How does a protein grip a surface where greasy side chains sit right beside charges of both signs? Our target, an HPr family phosphocarrier protein from a Deltaproteobacteria bacterium, posed that problem to a nanobody.

The target sequence: MQTIERELTVLNKFGLHARSAATIVKELNKYKSKVVLKKGDAVVDGKSILDIITLNCPKGSRIVAEITGEDAADAIKALTELFANRFGEE

The starting nanobody: DVQLVESGGGLVQPGGSLRLSCAASGRTSSNAAAGWFRQAPGKAREFVVAIGRRGNIVDAVSLEGRFTISRDNAKNTVYLQINSLRPEDTAVYYCASSGPYDKDTGRNLGDDDYWGQGTLVTVSS

Residues are numbered sequentially along each chain, without an antibody numbering scheme. Nothing was measured in a lab: every structure and every effect on binding came from computation.

At the start, the nanobody's framework residues F37, F47 and V58 lay against the target's helical residues, including L50 and I53. CDR2 reached target D51 and T54, while CDR3 ran along the strand holding V43 to D45. Each candidate added mutations to the best design so far, the parent sequence, and replaced it only if predicted to bind better.

## Candidate 1

Under S98L, N108I and D113A, all in CDR3, predicted binding was far worse. Binder S98 had only grazed the target, but N108 had hydrogen-bonded to target D45 and D51, and D113 to S48 and the backbone of I49 and L50. Nonpolar side chains cannot supply such bonds, a plausible cause, though no reliable pose emerged to show it. The parent stayed.

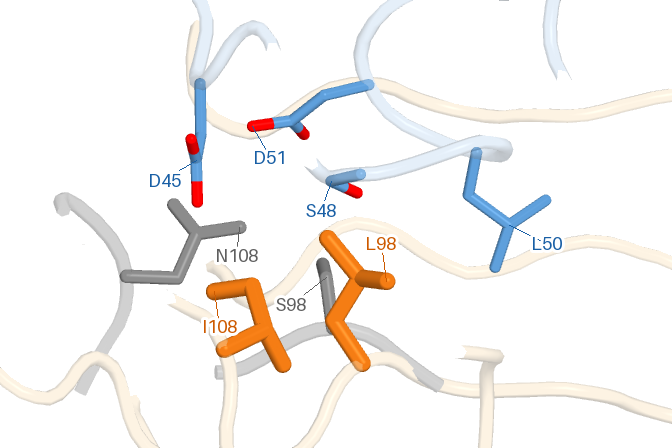
S98L and N108I are shown near target D45, S48, L50 and D51, with old side chains gray, new ones orange and target residues blue. Each close-up shows one of several predicted models, with close polar atoms joined by dashes; a bond that most other predictions lack is treated as absent in the text.

## Candidate 2

The predicted consequence of G52Q in CDR2 and R107W in CDR3 was greatly weakened binding. Binder G52 had sat at the edge of target T54, and R107 had formed a salt bridge with D45. Both replacements were bulky, so crowding was possible, but without a dependable pose neither could be singled out. Both were dropped.

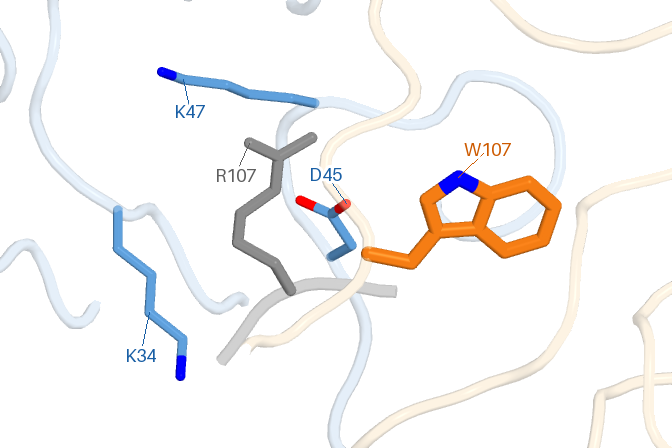
R107W is shown with target K34, D45 and K47.

## Candidate 3

For R54Y, T105G and D111Y, the computed effect on binding was roughly nil. All three positions had been peripheral. In CDR2, the new Y54 packed on target A42 and hydrogen-bonded to the V43 backbone. In CDR3, G105 had no steady contact and Y111 merely brushed the target. Binder Y101 meanwhile left V44 and D45, so gains and losses may have cancelled. The parent stood.

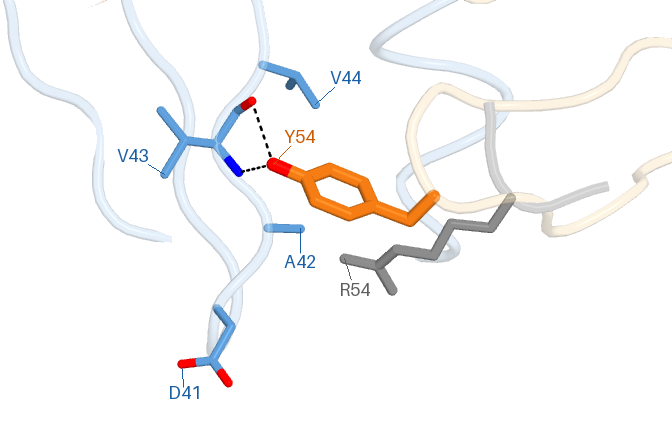
R54Y is shown beside target D41, A42, V43 and V44.

## Candidate 4

Under R107E alone, predicted binding was better. The binder's arginine had paired with target D45, but it had also lain against K34 and close to the like charge of K47. Glutamate formed a salt bridge with K34 instead. Removing a positive charge from between these lysines probably helped, even though binder Y101 lost its strand packing and D112 came near the like charge of D45. This became the parent sequence.

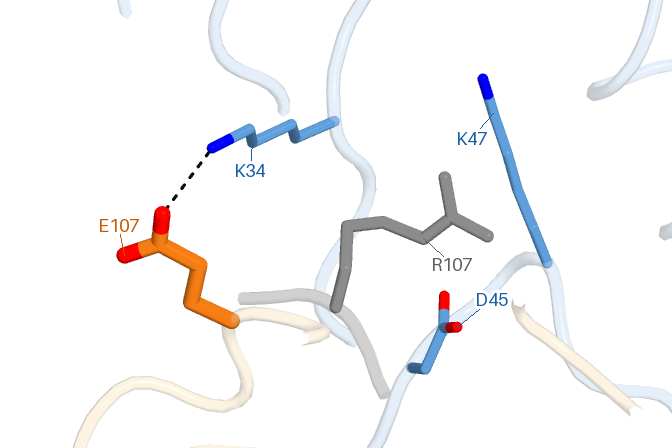
R107E is shown among target K34, D45 and K47.

## Candidate 5

The modelled consequence of G35D in CDR1, with D112H and D113I in CDR3, was a steep loss of binding. Binder G35 had skirted target L50, D112 had packed on D45 and K47, and D113 had hydrogen-bonded to S48 and the I49 backbone. A charge beside leucine or the loss of those bonds could have been costly, but the complex could not be placed with confidence. Nothing was kept.

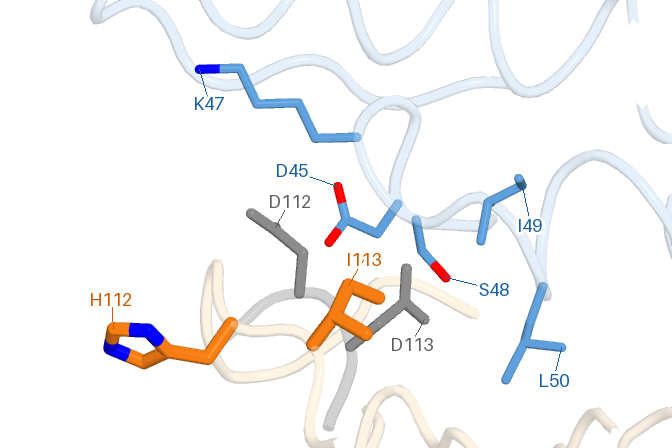
D113I and D112H are laid onto the parent's pose near target D45, K47, S48, I49 and L50.

## Candidate 6

With R53H in CDR2 and S98P and Y101F in CDR3, the predicted effect was strongly unfavorable. Two lightly engaged binder positions gained packing: P98 on target L50 and D51, and F101 on V36, V44 and D45. However, H53 held no steady contact where arginine had formed a salt bridge with D51. That loss, or proline's constraint on the loop, may have outweighed the packing. The parent remained.

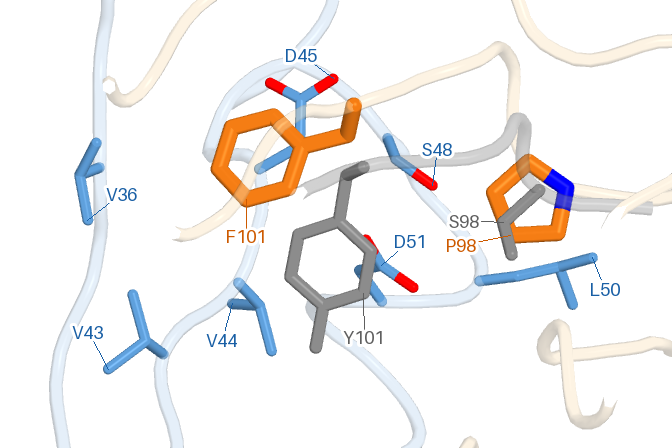
Y101F and S98P are shown against target V36, V43 to D45, S48, L50 and D51.

## Candidate 7

Under R53K, S98V and E107Q, expected binding was essentially unaffected. The binder's lysine kept the salt bridge to target D51, and V98 packed on L50. Q107 traded the salt bridge with K34 for packing there and a hydrogen bond to D45. A neutral polar residue thus seemed acceptable at 107, at least in this company. The parent was retained.

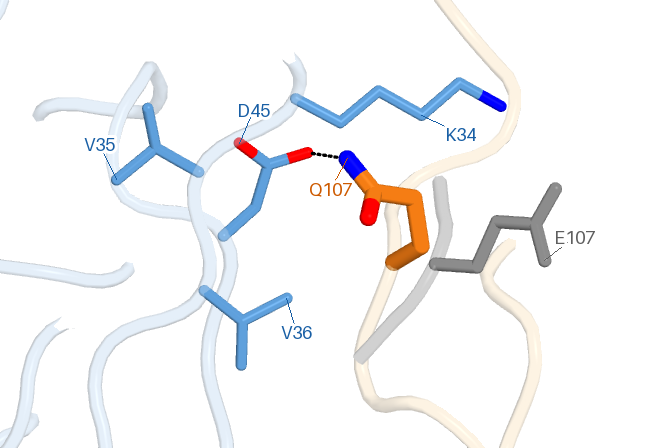
E107Q is shown with target K34, V35, V36 and D45.

## Candidate 8

The computed consequence of R53S, S98P and Y101F was much weaker binding. Again the binder's P98 packed on target L50 and D51, and F101 covered the strand valines, while S53 could not replace the salt bridge to D51. Together with the histidine and lysine results, this suggested that 53 needed a positive charge, although proline remained an equally shared suspect. These mutations were discarded.

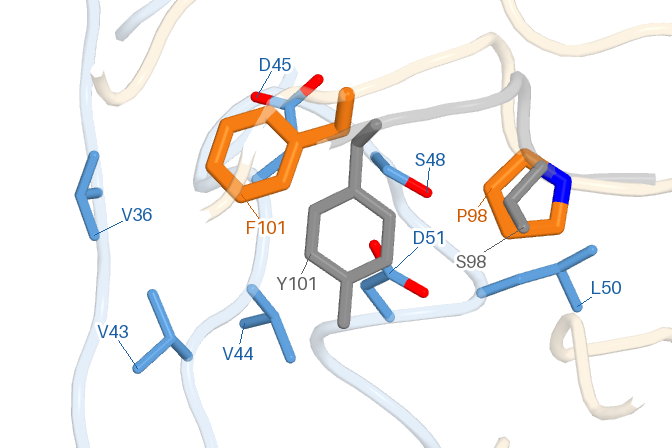
Y101F and S98P are shown near target V36, V43 to D45, S48, L50 and D51.

## Candidate 9

For S98R and D104Y in CDR3, the modelled effect was sharply unfavorable. Unlike the serine, binder R98 formed salt bridges with target D45 and D51, while Y104 lost the aspartate's faint contact with V43. Elsewhere, binder V58 left T54 and D112 left K47. The contacts did not clearly explain so large a drop, and new salt bridges were evidently no guarantee. The parent held.

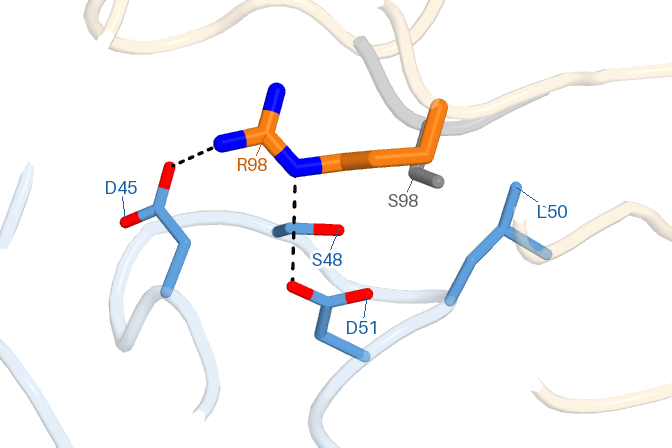
S98R is shown with target D45, S48, L50 and D51.

## Candidate 10

Under G35F and N108G, predicted binding was far worse, with no trustworthy pose. Phenylalanine put a large ring where the binder's glycine had just reached target L50, and glycine at 108 removed the side chain that had hydrogen-bonded to D45. Crowding or a looser CDR3 might have been responsible. Neither mutation went forward.

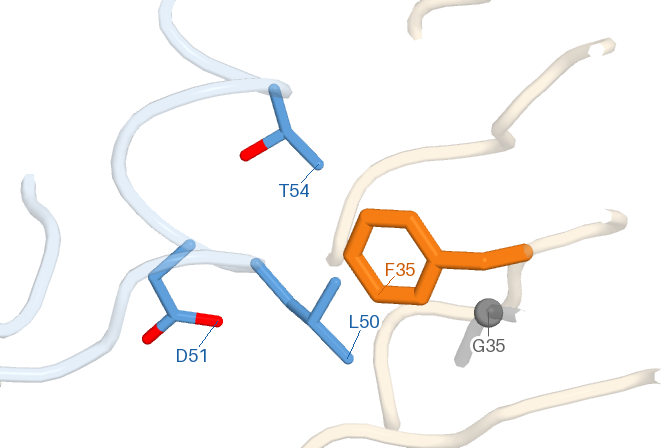
G35F is shown beside target L50, D51 and T54.

## Candidate 11

The expected consequence of G35A, D112L and D113Y was severely weakened binding. Once more, no convincing pose was found. The binder had lost the carboxylate that held target S48 and the I49 backbone, gained a leucine where D112 had met charged D45 and K47, and added a methyl near L50. Positions 35 and 113 both looked sensitive, but neither had been changed alone. The parent stayed.

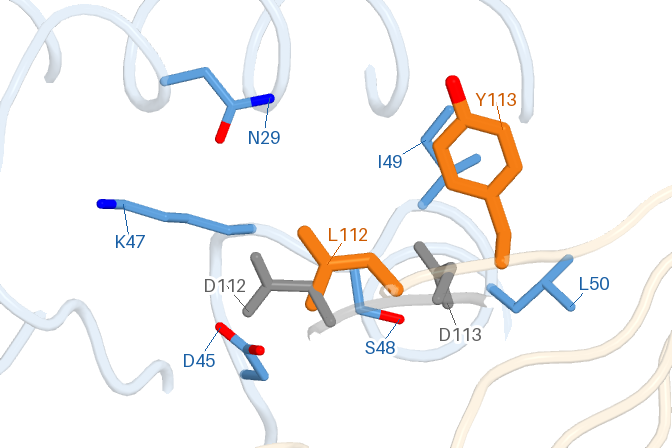
D113Y and D112L are shown with target N29, D45 and K47 to L50.

## Candidate 12

With A96F, S98D and G106D, all in CDR3, the predicted effect was heavily unfavorable. Binder A96 had packed on target L50, S98 had lain near D51, and G106 had skimmed the strand around D45. A larger ring and two acids near target aspartates could have brought clashes and repulsion, though no reliable pose was available to check. All were set aside.

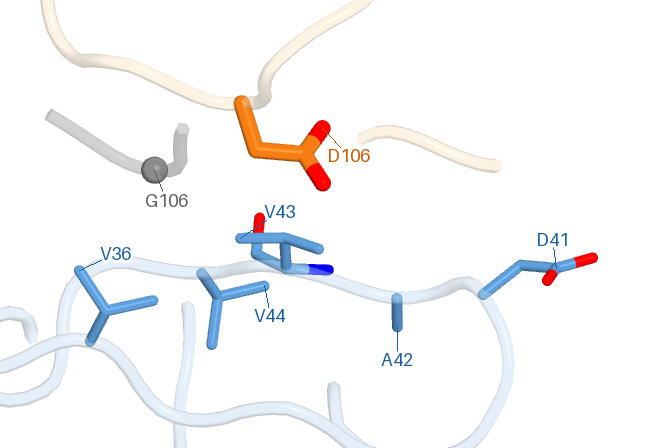
G106D is laid onto the parent's pose beside target V36 and D41 to V44.

## Candidate 13

Under Y101F and D112H, modelled binding was better. Binder Y101 had scarcely reached target V43, whereas phenylalanine packed across V36, V43, V44 and D45, a largely nonpolar patch that likely suited a ring without a hydroxyl. H112 replaced a like-charge encounter with D45 by a hydrogen bond, and packed on K47 and S48. Each mutation had appeared in a poorer candidate, where its companions now looked the likelier cause. The pair entered the parent sequence, sharing the credit.

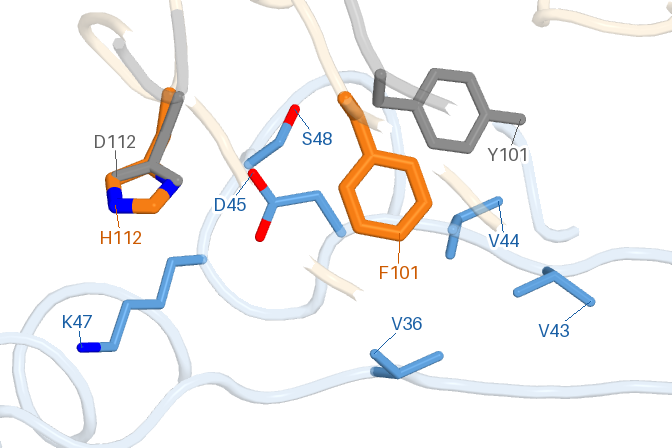
D112H and Y101F are shown against target V36, V43 to D45, K47 and S48.

## Candidate 14

The predicted consequence of T105H and E107N was preserved binding. Binder 105 lost a backbone hydrogen bond to target K34, and N107 exchanged the K34 salt bridge for a hydrogen bond to D45. As with glutamine, this suggested that shedding arginine had mattered more than pairing with K34. The parent was unchanged.

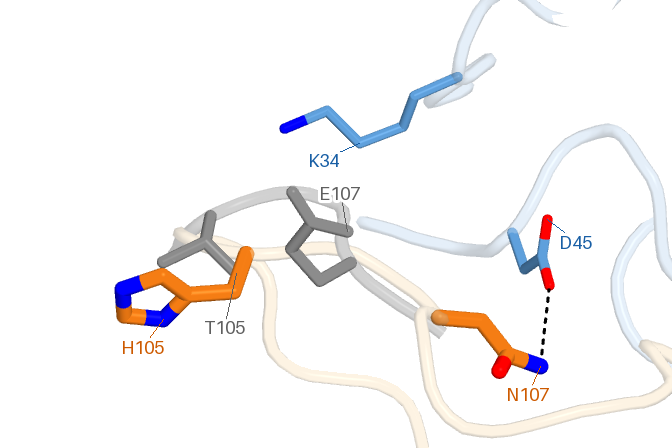
E107N and T105H are shown with target K34 and D45.

## Candidate 15

For A34I in CDR1, the computed effect was about neutral. Isoleucine only grazed target L50, just as alanine had, so the extra bulk apparently found little to cover. Target I53 gained contact with binder F37 and lost it with V58. The mutation was not kept.

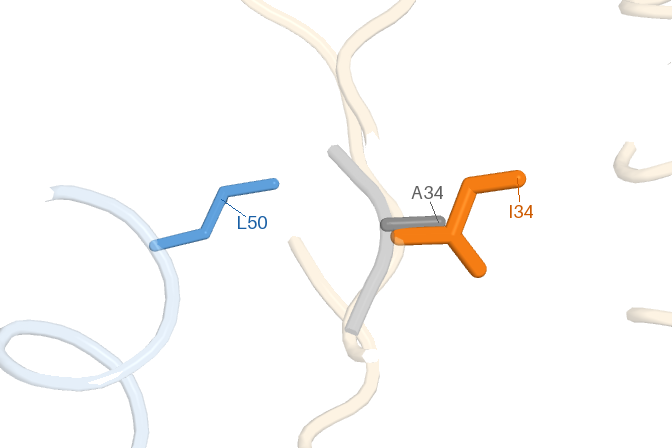
A34I is shown near target L50.

## Candidate 16

Under G52A, K103P and N108T, predicted binding was better. Binder A52 packed on target T54, which glycine had barely reached; a methyl may have fitted where the earlier glutamine was too large. P103 kept the lysine's packing on V43 and perhaps stiffened CDR3. T108 gave up the hydrogen bond to D45, and binder N56 lost its bond to the T54 backbone, so neither appeared essential. No mutation was isolated, and all three were carried forward.

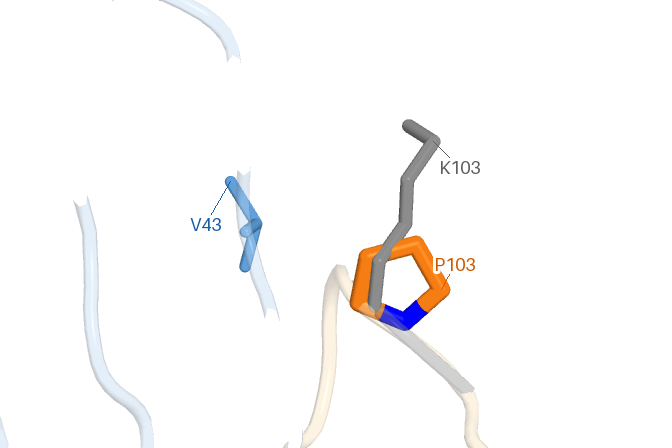
K103P is shown against target V43.

## The resulting design

Candidate 16 was the best overall, carrying G52A, Y101F, K103P, R107E, N108T and D112H. Its interface was modelled with confidence, and its predicted binding was far better than at the start.

Its sequence: DVQLVESGGGLVQPGGSLRLSCAASGRTSSNAAAGWFRQAPGKAREFVVAIARRGNIVDAVSLEGRFTISRDNAKNTVYLQINSLRPEDTAVYYCASSGPFDPDTGETLGDHDYWGQGTLVTVSS

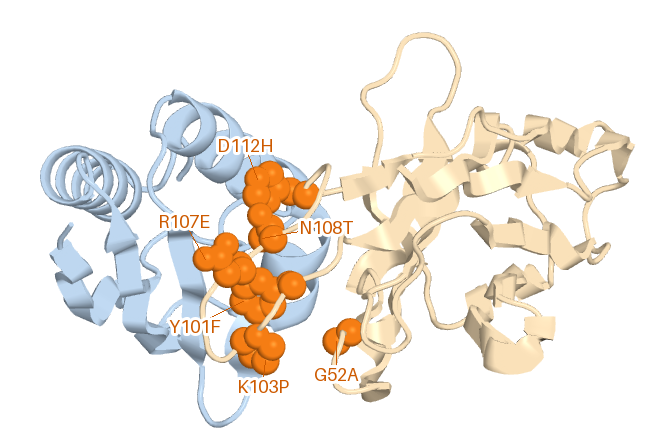
The whole final complex is shown with the target pale blue, the binder pale orange and side chains that differ from the start as orange spheres.

So what did this target want? The predictions favored nonpolar cover in two places: binder F37, F47, V58 and a small A52 over the target's L50, I53 and T54, and F101 with P103 over the strand valines.

Around that packing, they favored matched polar partners: arginine or lysine at binder 53 for target D51, histidine at 112 for D45, and aspartate at 113 for S48 and the backbone of I49 and L50. At 107, near the target's lysines, glutamate was preferred to arginine, and neutral amides seemed tolerated.

They disfavored candidates that replaced binder G35 or D113, removed the charge at 53, or put leucine, proline or a charge at 98. Those warnings all came from combined mutations, so they marked risks without proving which residue was responsible.